The binder covered one face of the β-sheet of bacterial small ribosomal subunit protein bS6, together with an adjoining loop. This surface has a hydrophobic centre bordered by aromatic and charged side chains.

Target sequence: MAKVTANYEVVYIVDPAQGEESIAAMVAKFKALAEQHGSAVEVEEWGARKLAYPINYKNDGYYVLMTFTSGPEFPKELDRVLGITEGVMRSMIVCKGE

Starting minibinder, 80 residues: SAFHAELLRIVREGLREAKAEGDSKAYSQLSEVERIVKEFVAVEGADVDDFVRKLKKVFGGGTVPVKRVIFQLVSYAESQ

The two are predicted to dock like this:
Amino acid sequence: MAKVTANYEVVYIVDPAQGEESIAAMVAKFKALAEQHGSAVEVEEWGARKLAYPINYKNDGYYVLMTFTSGPEFPKELDRVLGITEGVMRSMIVCKGE
Amino acid sequence: SAFHAELLRIVREGLREAKAEGDSKAYSQLSEVERIVKEFVAVEGADVDDFVRKLKKVFGGGTVPVKRVIFQLVSYAESQ
């Protein structure tokens, strides 16, 4: 069966305390991962902001939006990887335009 | 409940920010988000998965501040 592709958006929050270089490395890592498993990868860094509610007793988070096109298995793997990556506080994946 | 009150607080904080910045597009989109939140909190035991689905439908067309508020709502709702 031919692989069905779709457009996805992931937003994730990283702990800003890890510093600019660590944040940039993390963003580059997930971008590269998406480029390996999909296409049309774009990253929009929303920057550090005060959280609407504390996460792990922290009041600030660094927001990143990444969009990509892939088959359905990569978003599942990405969600898993984000969930076990130290410094990633939260993530959410949305499938656009079904 | 404290859960419902926090959901309302999150979206209303977003509305206040959009109004203070004069961002009429974000304000309009967040008004729709608030309607979804109000609908959810009006019914005891309302379906969290349905609430999340409705929020995600607004996400794709949202401006950055709207997407941020939706993400915060979904993250909070699923953490409870």
């Amino acid at each position: 069966m031919a692989k069905v592709t779709a457009n996805y958006e992931v937003v994730y929050i990283v702990d800003p305390a890890q510093g600019e270089e660590s944040i940039a490395a993390m963003v580059a890592k997930f971008k590269a991962l998406a480029e390996q498993h999909g296409s049309a990868v774009e990253v929009e860094e929303w920057g550090a902001r005060k959280l609407a509610y504390p996460i792990n007793y922290k009041n600030d988070g660094y927001y990143v939006l990444m969009t990509f096109t892939s088959g359905p298995e990569f978003p599942k793997e990405l969600d898993r990887v984000l969930g076990i990556t130290e410094g990633v506080m939260r993530s959410m994946i949305v499938c656009k335009g079904e | 409940s404290a859960f419902h009150a926090e959901l309302l607080r999150i979206v209303r904080e977003g509305l206040r920010e959009a109004k203070a910045e004069g961002d009429s597009k974000a304000y309009s989109q967040l008004s729709e988000v608030e309607r979804i939140v109000k609908e959810f909190v009006a019914v005891e035991g309302a379906d969290v998965d349905d609430f999340v689905r409705k929020l995600k439908k607004v996400f794709g067309g949202g401006t950055v501040p709207v997407k941020r508020v939706i993400f915060q709502l979904v993250s909070y709702a699923e953490s409870q």

At the start, binder helices 3 and 4 lay across target V11, I13, M92 and V94, reaching E9, W46, R49, Y63 and R90 around them. Helix 1 and the end of helix 4 met the target loop at A52 and Y53. Each step added substitutions to the template, the best design up to that point. All structures and effects were computed, not measured, and reflect a prediction model's assessment of the interface.

The first step, V64R+K67M, was predicted to be strongly deleterious. On helix 4, R64 stayed against target W46 and gained a salt bridge to target E44. M67 touched target W46 and L65 but could not replace the lysine's salt bridge to target E9. That loss was a plausible cost, although other contacts also went, including the pairing of binder E17 with target R49.

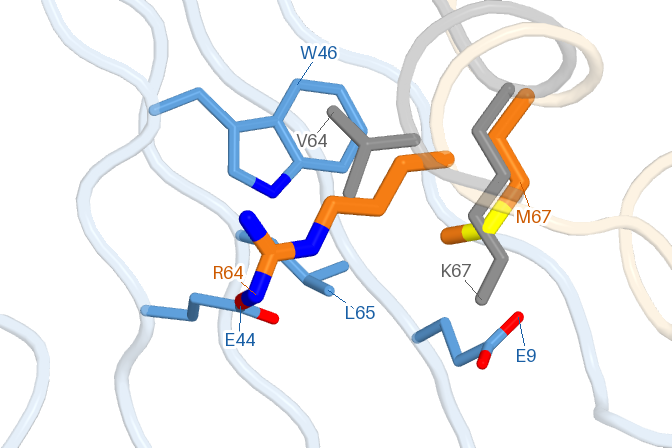
V64R and K67M beside target E9, E44, W46 and L65, with old side chains in gray, new ones in orange and target residues in blue. Each close-up shows one of several predicted models, with close polar atoms joined by dashes; the text counts only contacts that most of the models share.

V64L+Q72M was predicted to be neutral, so the template stayed. Leucine rested on target W46 as valine had. Further along helix 4, M72 gave up the hydrogen bond to target Y63, but spread over target L51, A52 and Y53 and made a backbone hydrogen bond to Y53. The gains and losses may simply have balanced.

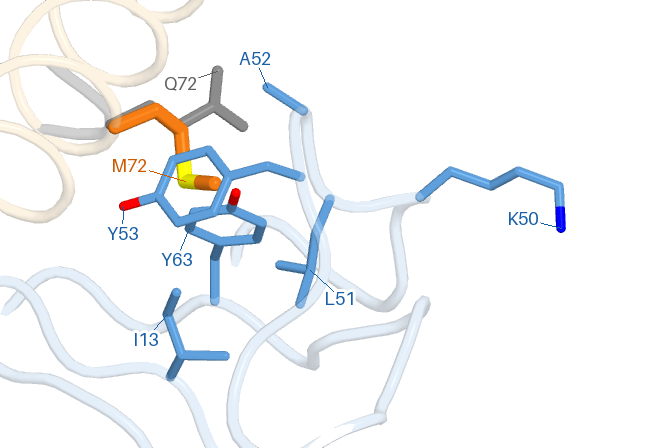
Q72M with target L51, A52, Y53 and Y63.

R9V+K67Y was expected to hurt badly. In the template, R9 on helix 1 hydrogen-bonded to the backbone of target A52, and K67 paired with target E9. Neither new side chain carried a positive charge, but the variant could not be placed reliably on the target, leaving its contacts unknown.

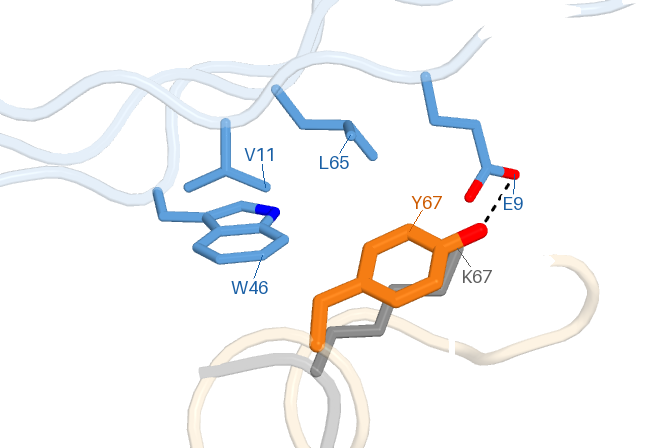
K67Y near target E9, V11, W46 and L65.

G60W+F71D was predicted to be highly deleterious. On helix 3, W60 reached target N7, Y8, E9, C95 and K96, where glycine had only grazed the surface. On helix 4, D71 formed a salt bridge with target R90 but abandoned V11, I13, Y63 and M92, which the phenylalanine had covered. Putting a carboxylate beside this hydrophobic patch probably cost more than the new contacts returned.

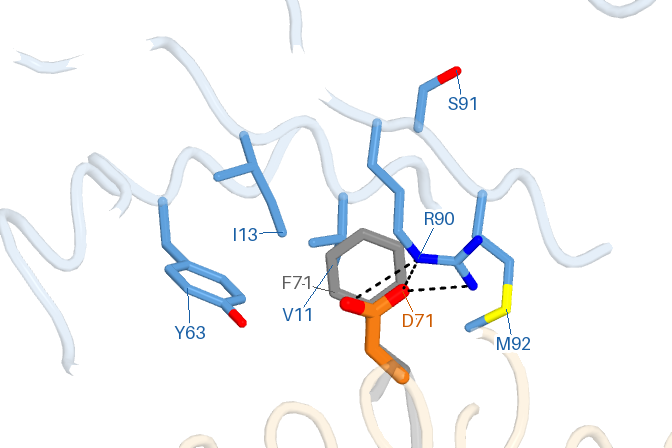
F71D with target V11, I13, Y63, R90 and M92.

T63V+F71I+Q72D was predicted to be beneficial and became the template. I71 kept the hydrophobic contacts with target V11, I13, Y63 and M92 while withdrawing from R90 and S91. D72 preserved the hydrogen bond to target Y63, and binder S75 settled against target Y53 and R90. Binder loop position 63 had no consistent contact before or after. Smaller side chains may have let helix 4 seat better, but their separate contributions were unresolved.

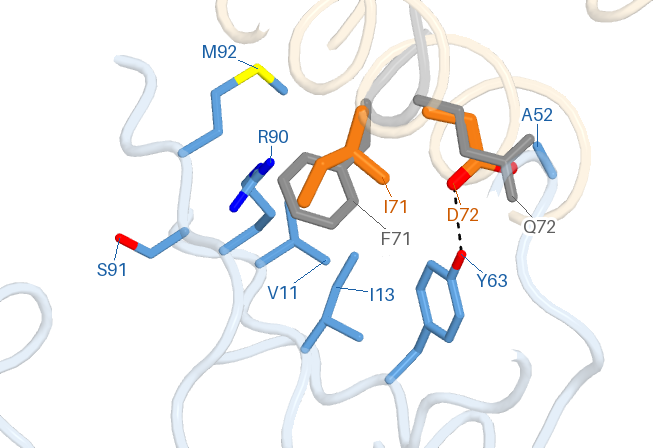
F71I and Q72D among target V11, I13, A52, Y63, R90 and M92.

K57R+Y76Q was expected to hurt severely. K57 on helix 3 had only brushed target E98, whereas Y76 on helix 4 had packed against target Y53 and made a backbone hydrogen bond to it. Losing that aromatic pairing seemed the likelier cause, though the variant gave no dependable binding geometry to inspect.

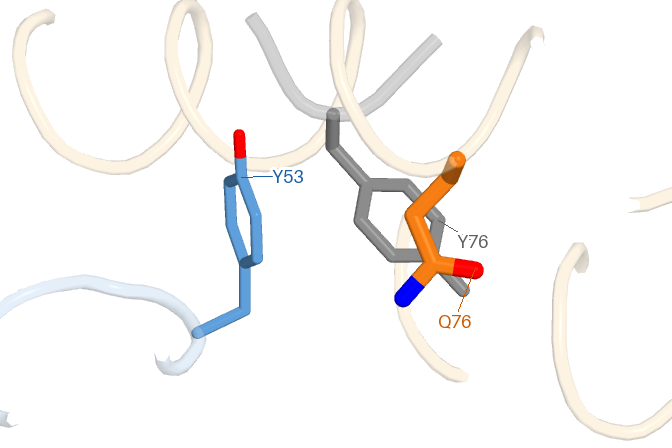
Y76Q beside target Y53, with the variant laid onto the template's pose.

For F59R+R68E, the predicted effect was strongly deleterious. F59 on helix 3 had covered target E9, V11, L65, M92 and V94, and R68 on helix 4 had lain along target W46, R49 and Y63. A glutamate might seem a better neighbour for R49, but it came with a charge in place of a well-packed ring. The modelled complex was too uncertain to show what either did.

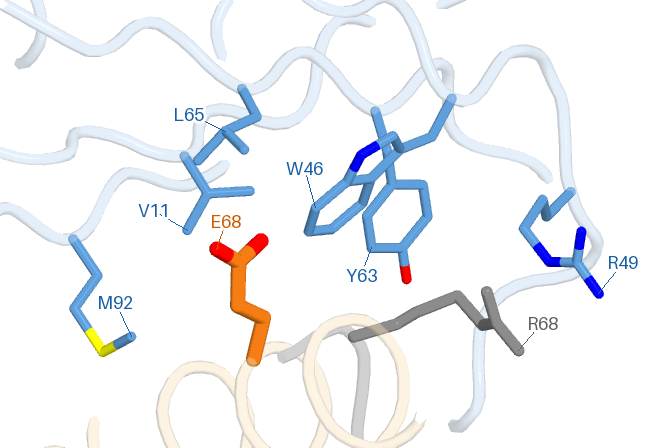
R68E near target W46, R49 and Y63, with the variant superimposed on the template's pose.

G60V+V64T was expected to help, and both substitutions were carried forward. V60 turned a glancing approach to target K96 into proper packing, while T64 kept the contact with target W46. Threonine has valine's branched shape with a hydroxyl in place of a methyl, which may suit the polar border near target E44. Either change could have supplied the gain.

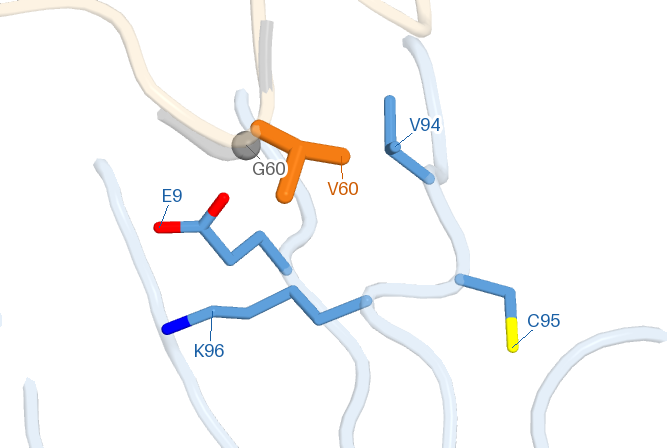
G60V with target E9, V94, C95 and K96.

I71S+S75M was predicted to be beneficial and gave the next template. S71 still touched target V11 and M92 but released I13 and Y63. One helical turn away, M75 traded serine's hydrogen bonds to target Y53 and R90 for packing across V11, I13, R90, S91 and M92. The methionine appeared to take over the hydrophobic patch, perhaps using room freed at position 71.

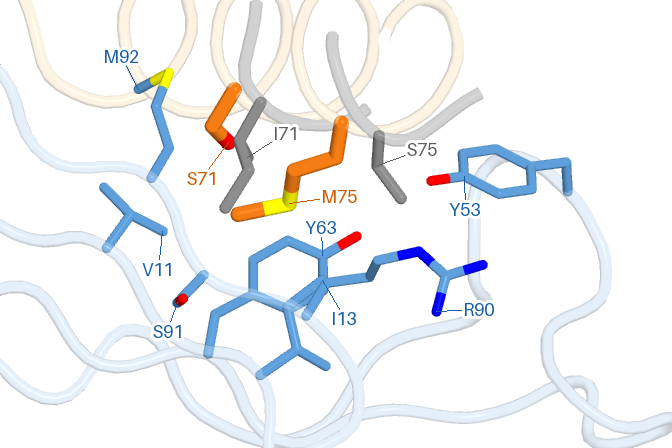
I71S and S75M over target V11, I13, Y53, Y63, R90 and M92.

E17K+R68I was predicted to be neutral and was not kept. K17 on helix 1 lost the salt bridge to target R49. I68 still lay against target W46 and R49, without arginine's like charge but also without its reach to Y63. Relief of that repulsion may have offset the losses, which included a hydrogen bond from binder T64 to target E44.

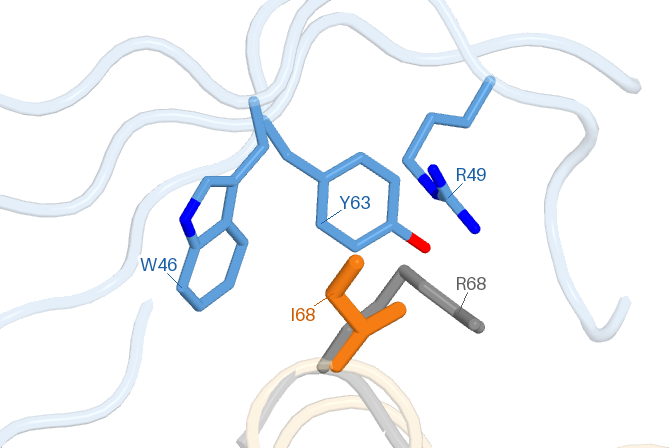
R68I beside target W46, R49 and Y63.

K56L+R68I was expected to hurt. K56 on helix 3 had stretched over target M92 and V94 and hydrogen-bonded to the backbone of I93, whereas leucine touched only M92. I68 behaved as before, and binder E17 lost its bridge to target R49. The comparison with the previous step pointed toward K56L, without isolating it.

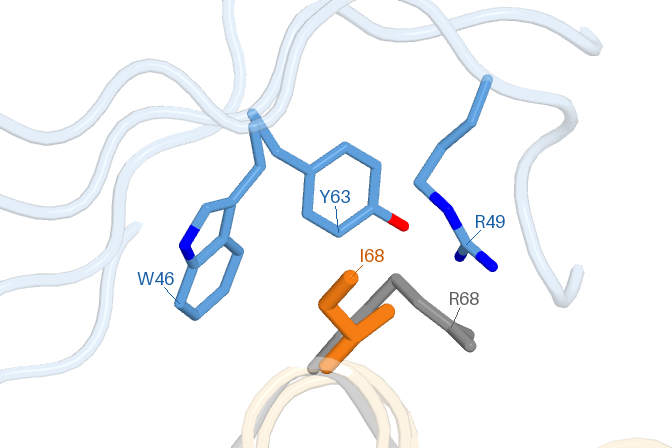
R68I with target W46, R49 and Y63 around it.

K56E+S71T was predicted to be strongly deleterious. E56 kept only target V94, and its carboxylate could not donate the hydrogen bond to I93. T71 lost target M92, and binder M75 came away from target V11, suggesting that the added methyl group may have crowded the methionine.

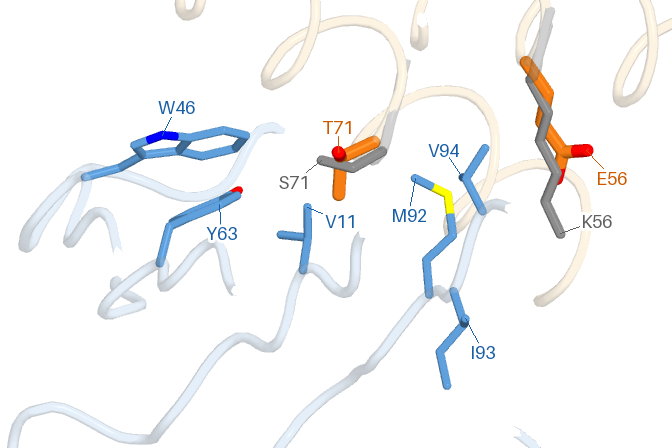
K56E and S71T with target V11, M92, I93 and V94.

V60K+S71V was expected to hurt greatly. K60 gained hydrogen bonds to the target backbone at C95 and E98, V71 exchanged target M92 for Y63, and binder E78 paired with target R90. Meanwhile, binder K56 lost its bond to target I93, and binder E17 its bridge to target R49. These mixed changes did not readily explain so large a penalty.

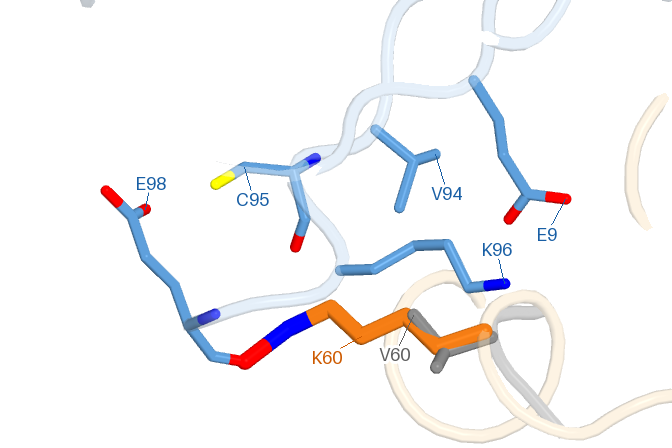
V60K near target V94, C95, K96 and E98.

K56M+M75E was predicted to be highly deleterious. M56 retained the packing on target M92 and V94 but not the hydrogen bond to I93. E75 touched only target R90 and M92, leaving V11, I13 and S91. With serine at binder position 71, the hydrophobic centre was probably poorly covered.

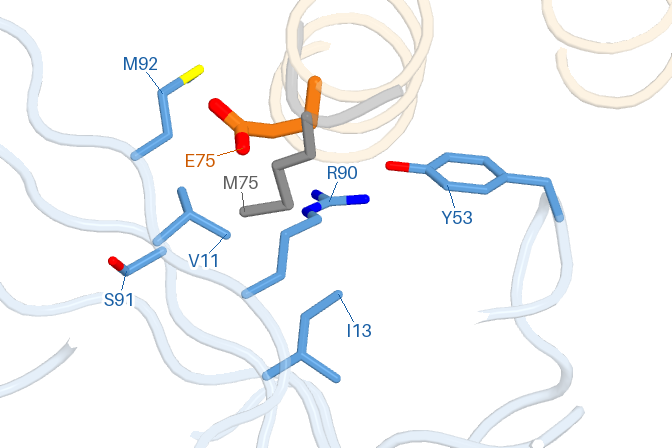
M75E among target V11, I13, R90, S91 and M92.

K67E+R68E+Y76F was expected to hurt severely. The variant had no trustworthy placement, so only the old contacts offered clues. Phenylalanine could in principle still pack on target Y53, but E67 replaced the partner of target E9 with a like charge, and E68 added another next door. Repulsion was a reasonable, unproven explanation.

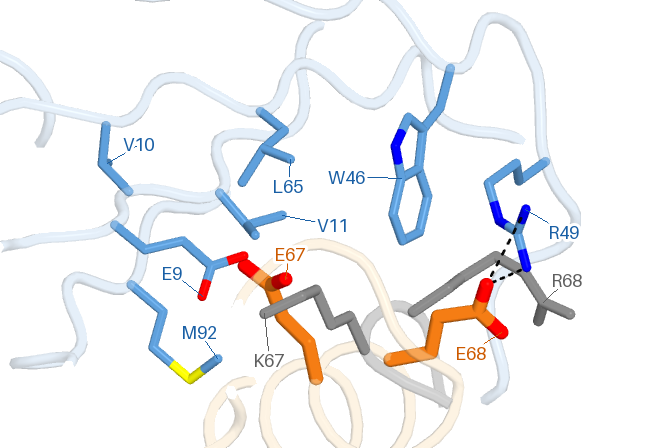
K67E and R68E near target E9, V11, W46 and R49.

E44P+R68I was predicted to be neutral, leaving the template unchanged. The binder's own position 44, in a loop, made no lasting target contact as either residue. I68 again kept target W46 and R49 and lost Y63, while binder E17 lost its salt bridge. Arginine therefore seemed replaceable at position 68.

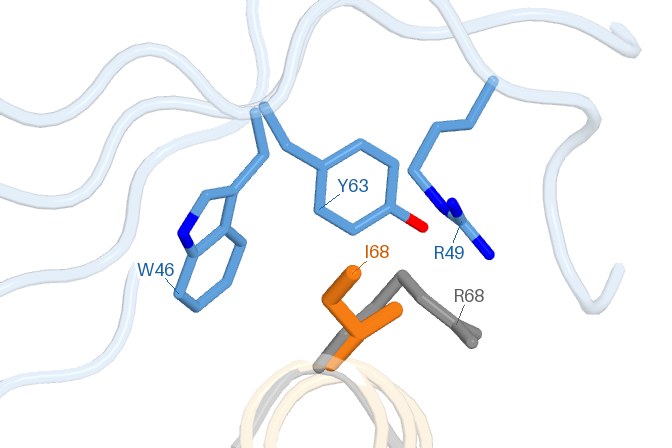
R68I against target W46, R49 and Y63.

The best design was the template formed at the ninth step, carrying G60V+T63V+V64T+F71S+Q72D+S75M relative to the start. Its interface was modelled with confidence and predicted to be far better than the original.

Final sequence: SAFHAELLRIVREGLREAKAEGDSKAYSQLSEVERIVKEFVAVEGADVDDFVRKLKKVFVGGVTPVKRVISDLVMYAESQ

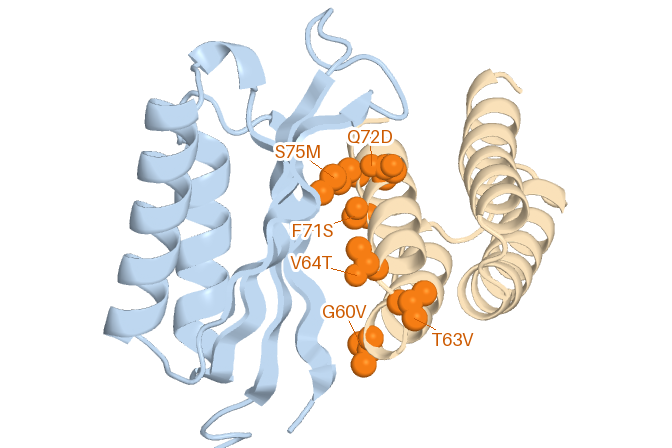
The final complex, with the target in pale blue, the binder in pale orange and side chains that differ from the start as orange spheres.

Taken together, the predictions favored nonpolar cover for target V11, I13, M92 and V94, supplied by binder F59, V74 and M75, with a small serine at 71 beside the methionine. Around that centre, they favored lysine at 67 to pair with target E9, and lysine at 56 to pack on the sheet and reach the backbone of target I93. The preferred rim had compact residues at 60 and 64 against target K96 and W46, and D72 hydrogen-bonded to target Y63. At the target loop, binder R9 and I10 met A52, and the aromatic Y76 met Y53. Binder position 68 tolerated isoleucine, and the salt bridge from binder E17 appeared dispensable.

The predictions disfavored designs that put charge over the hydrophobic centre at binder positions 59, 71 or 75, replaced K56 or K67, made 68 acidic, replaced Y76, or set a β-branched residue at 71 alongside M75. Because every step combined substitutions, these preferences for individual positions remained inferences.